Interviewer: The target is a DNA alkylation repair protein from Bacteroidota: MVKMNITKIKEEILIFCSQNRNEKNIIKYSRYFKGGLIGYGLDSGLIEMKSKEIIADHKLDIHNAYSLCKLLIPEREYELPSFALLILNEYTREFTKETFTELNDWFSLGINNWAHTDGLVMYFFPELWKKEIIKLEDLSKWRTSKNKFQRRCVPVAMIKYLKHSNDFNKLFDFIDCMMMDPEREVHQGLGWFLRECWKKDRNQTEAFLLKWKNDCARLIIQYATEKMSKEERLSFRREK

The starting design is a 67-residue minibinder: MSFLEEQLDMYLDDLRLLLAAIRSSDDDDDDEDEVEETKEEAEGLIDFMEAMYSGSLLRKYIEEFLR

Where do they meet?

Designer: Every structure and binding effect here is computed, not measured. The binder's first helix lies against target residues including Met122, Trp192 and Tyr223. Its second covers the target's Tyr29, Tyr32 and Trp114, and pairs acidic side chains with target Lys28, Arg31 and Arg184.

Interviewer: With Tyr11 to Phe and Glu37 to Arg, would the binder hold on more firmly?

Designer: Yes, more firmly, by prediction. Phe11 sheds a hydroxyl, stays on target Trp114 and adds Ala115. Arg37 trades salt bridges to target Lys34 and Arg184 for like-charge proximity, but binder Glu34 now pairs with Arg184, perhaps compensating. Neither substitution can be credited alone. Both enter the reference, the best design so far.

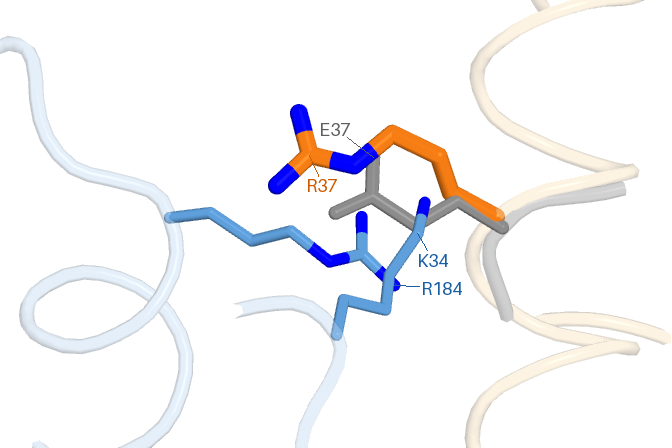
Glu37 to Arg beside target Lys34 and Arg184, with the old side chain gray, the new orange and target residues blue. Here and below, any dashes link polar atoms that lie close in one sampled model; some don't hold up in repeat predictions, and the text doesn't count them.

Interviewer: Rate Leu17 to Ala with Tyr53 to Phe.

Designer: Very harmful to predicted binding. Leu17 nestles among target Trp192, Arg195, Tyr223 and Glu226, whereas alanine reaches only Tyr223, probably leaving a cavity. Position 53 loses just a glancing contact with target Ser44.

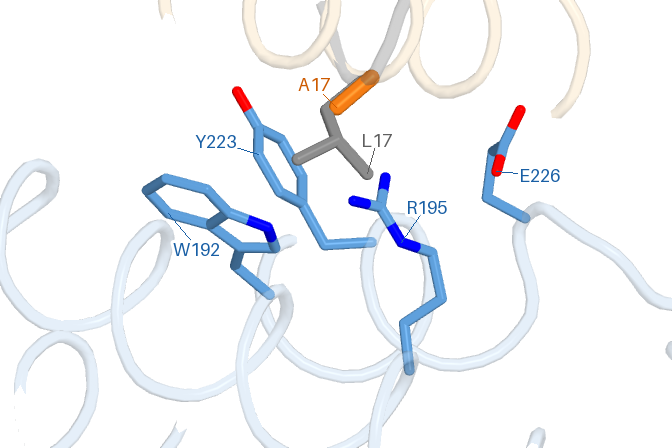
Leu17 to Ala among target Trp192, Arg195, Tyr223 and Glu226.

Interviewer: Is the variant with Asp27 to Trp and Arg37 to Asn stronger than the reference?

Designer: No, it is modelled as far weaker. Trp27 rests on target Gln222 but forfeits aspartate's salt bridge to target Arg237, and the shorter Asn37 only grazes target Arg184. Either loss could matter.

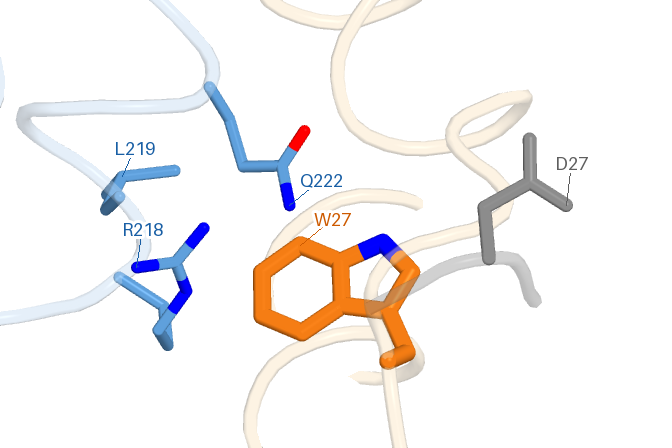
Asp27 to Trp near target Arg218, Leu219 and Gln222, with the old binder overlaid on the new pose.

Interviewer: Does Asp30 to Tyr with Arg37 to Trp weaken the interaction?

Designer: Yes, greatly, in the prediction. Asp30 hydrogen-bonds to target Gln222, and Arg37 lies against target Arg184. Bulky rings may fit these polar spots poorly, but the variant cannot be placed reliably, so its contacts are unknown.

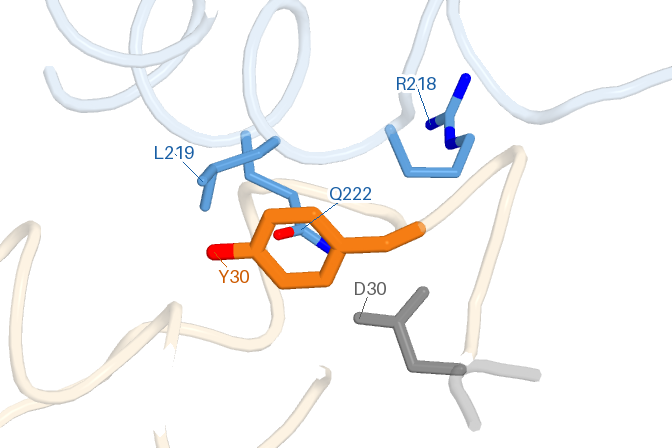
Asp30 to Tyr, overlaid on the reference pose, near target Arg218, Leu219 and Gln222.

Interviewer: How does binding shift, if at all, with Met10 to Glu and Leu17 to Phe?

Designer: Predicted binding shifts sharply downward, and no trustworthy pose emerges. Met10 touches target Asp118, Gly119 and Met122, so glutamate might be repelled by Asp118. Phenylalanine might also crowd leucine's niche beside target Trp192.

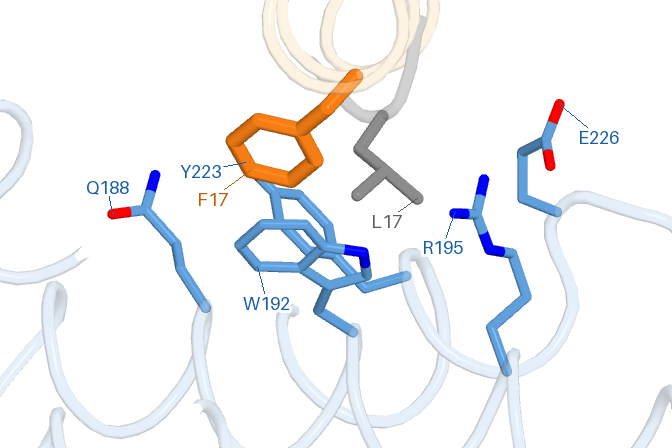
Leu17 to Phe, overlaid on the reference pose, near target Trp192 and Tyr223.

Interviewer: Would Asp28 to Arg with Ala51 to His give a firmer hold?

Designer: No, the computed hold is looser. Reversing the charge at 28 removes a salt bridge to target Arg218 and a hydrogen bond to Gln222. His51 hydrogen-bonds to target Asn25 and Tyr29, but loses alanine's contact with target Lys28.

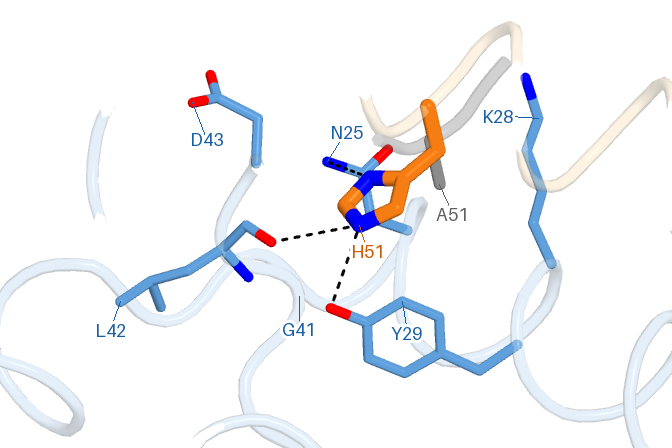
Ala51 to His beside target Asn25, Lys28 and Tyr29.

Interviewer: How do you rate Arg16 to Gln with Ala21 to Glu?

Designer: The expected harm is large. Gln16 lets go of target Glu226. Ala21 lies against target Gln222 and Tyr223, and glutamate there gains a salt bridge to target Arg184 and a hydrogen bond to Tyr223. However, binder Asp13 loses its bonds to target Trp192 and Arg195, which may outweigh those gains.

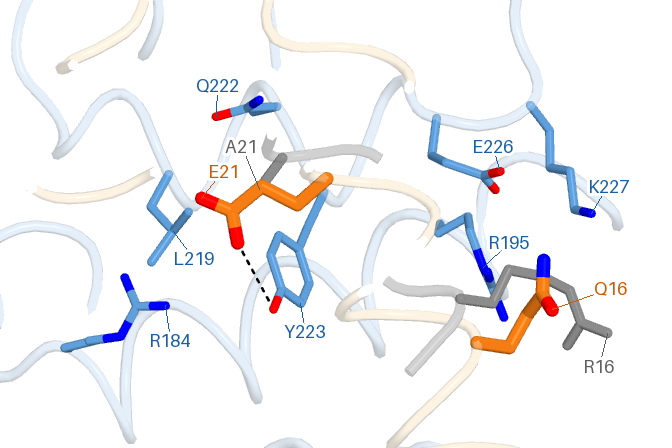
Ala21 to Glu and Arg16 to Gln with target Arg184, Arg195, Tyr223 and Glu226.

Interviewer: Is the variant with Phe11 to Asn and Asp30 to Val a stronger binder?

Designer: Yes, it is predicted to be stronger, and becomes the reference. The local contacts don't explain why: Asn11 leaves target Trp114 and Ala115, while Val30 gives up the hydrogen bond to target Gln222, merely brushing it and Arg218. The helix may settle better, since binder Met10 now reaches target Trp192, and binder Ser24 and the Ala21 backbone hydrogen-bond to Gln222.

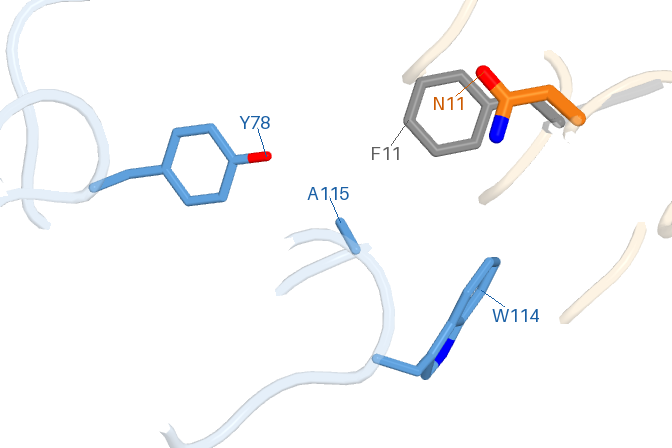
Phe11 to Asn near target Tyr78, Trp114 and Ala115.

Interviewer: Does Leu17 to Ser with Leu18 to Ile weaken binding?

Designer: Yes, modelled binding weakens severely, and the pose becomes uncertain. Small, polar serine probably cannot replace leucine against the rings of target Trp192 and Tyr223. Leu18 only skims target Gln188 and Tyr223, though its substitution may contribute.

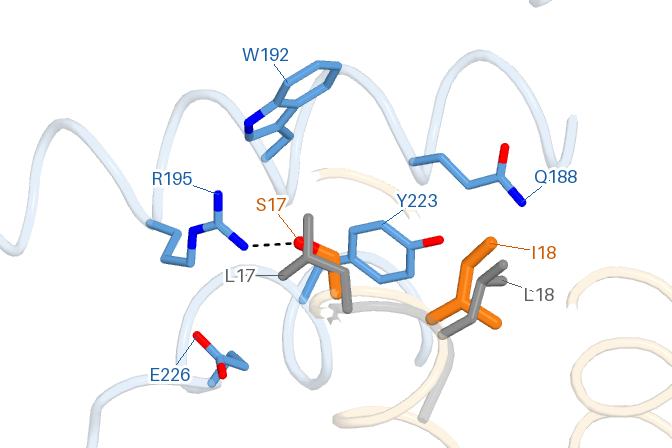
Leu17 to Ser and Leu18 to Ile near target Gln188, Trp192 and Tyr223.

Interviewer: Can you tell me how binding shifts, if at all, with Ser2 to Thr and Glu6 to Arg?

Designer: It doesn't shift appreciably in the prediction. Neither position keeps a consistent contact with the target, before or after, which probably explains it. The reference stays.

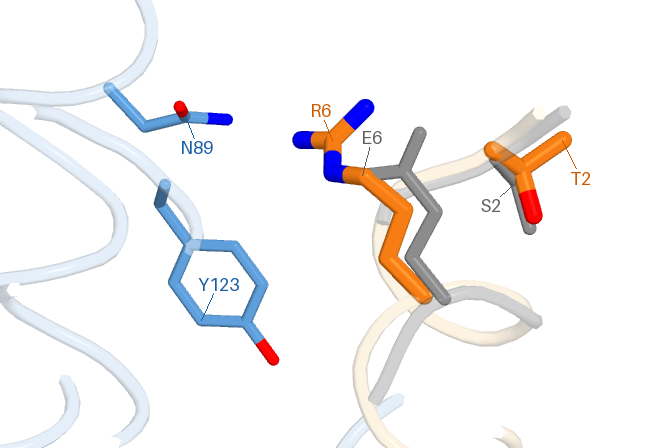
Glu6 to Arg and Ser2 to Thr with target Asn89 and Tyr123.

Interviewer: Would the binder grip more firmly with Leu17 to Tyr and Asp28 to Arg?

Designer: No, its predicted grip is much weaker, with no dependable placement. Tyrosine may be too large for leucine's space by target Trp192, and Arg28 would put a positive charge where aspartate pairs with target Arg218.

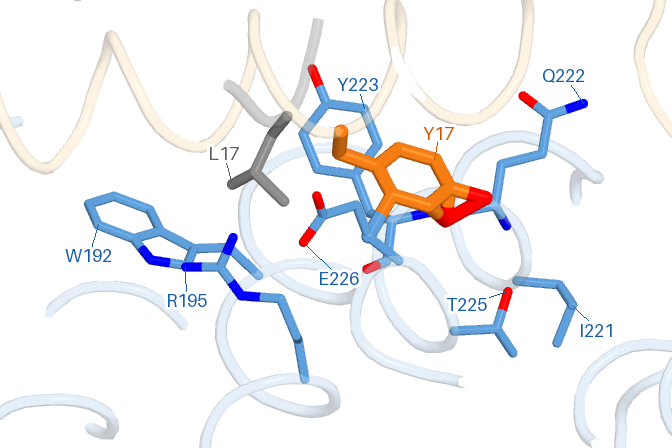
Leu17 to Tyr among target Trp192, Arg195, Tyr223 and Glu226.

Interviewer: Rate Ala21 to Arg with Ala51 to Glu.

Designer: Very harmful, as computed. Ala21 sits against target Gln222 and Tyr223, and Ala51 against target Asn25, Lys28 and Tyr29, each close enough for a backbone hydrogen bond. Long, charged replacements may disturb that approach, though the new arrangement is unresolved.

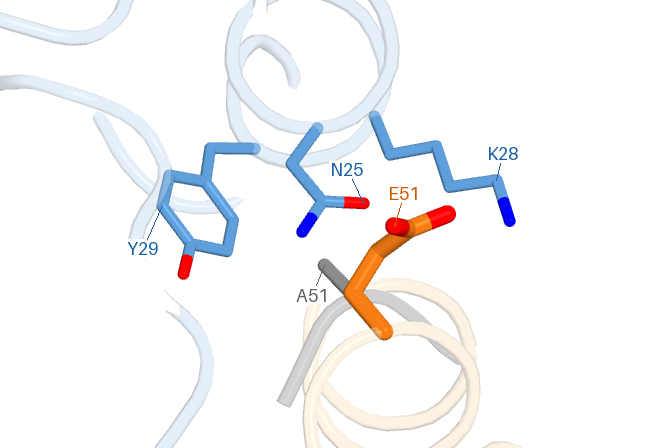
Ala51 to Glu, overlaid on the reference pose, beside target Asn25, Lys28 and Tyr29.

Interviewer: Is the variant with Ala51 to Leu and Tyr53 to Asn stronger than the reference?

Designer: No, it is expected to be weaker. Leu51 still touches target Asn25 and Tyr29, but loses Lys28 and the backbone hydrogen bond to Asn25, suggesting that alanine fits better. Asn53 also drops a faint contact with target Ser44.

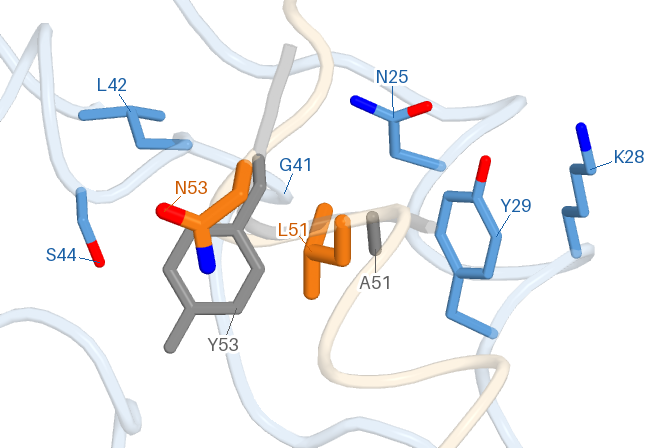
Ala51 to Leu and Tyr53 to Asn near target Asn25, Lys28, Tyr29 and Ser44.

Interviewer: Does Gln7 to Tyr with Glu41 to Ser weaken the interaction?

Designer: Yes, the predicted loss is large, and the binder's position is in doubt. Serine cannot reproduce Glu41's salt bridge to target Arg184 and may miss its hydrogen bond to Gln188. Gln7 lightly touches target Ser44 and Tyr123, where a ring might not fit.

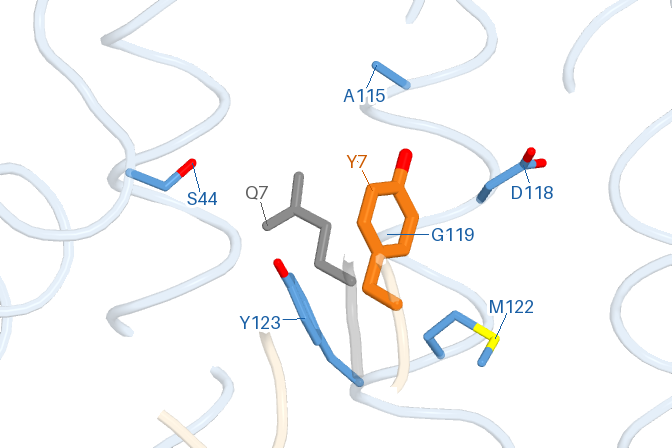
Gln7 to Tyr, overlaid on the reference pose, near target Ser44, Met122 and Tyr123.

Interviewer: How, if at all, does binding shift with Ala20 to Val and Glu34 to Ile?

Designer: Computed binding falls steeply, without a credible pose. Ala20 rests on target Glu226, where valine may crowd, and isoleucine cannot keep Glu34's salt bridge to target Arg184. Both replacements are also beta-branched, which helices tend to disfavor.

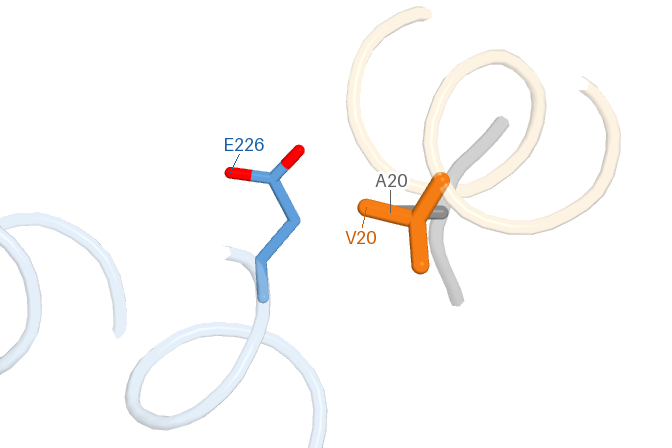
Ala20 to Val beside target Glu226.

Interviewer: Which design comes out best?

Designer: The one carrying Tyr11 to Asn, Asp30 to Val and Glu37 to Arg, which is predicted to bind better than the start: MSFLEEQLDMNLDDLRLLLAAIRSSDDDDVDEDEVERTKEEAEGLIDFMEAMYSGSLLRKYIEEFLR

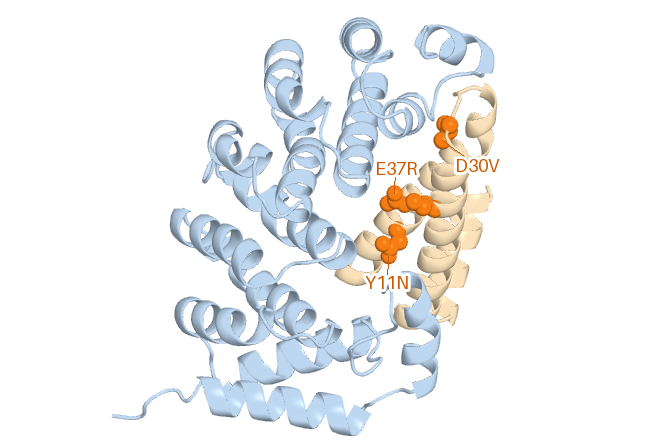
The final complex, with the target pale blue, the binder pale orange and side chains that differ from the start as orange spheres.

Interviewer: What does this target want from a binder?

Designer: Substitutions come in pairs here, so single-position lessons are inferences. The predictions most consistently favor leucine at binder position 17, against target Trp192 and Tyr223: variants with smaller, polar or aromatic replacements all fare far worse. They also favor alanine at the close approaches 20, 21 and 51, and nonpolar methionine at 10. Binder Phe3, Leu4, Leu45, Phe48 and Met52 supply further hydrophobic contact, though they are untested.

Acidic side chains appear favored at binder 13, facing target Arg195, at 28, facing Arg218, and at 34 and 41, facing Arg184. Not every contact is needed, since the best design does without a ring at 11 or acids at 30 and 37. The predictions argue against replacing Leu17, enlarging those alanines, or removing the remaining acids that meet the target's arginines.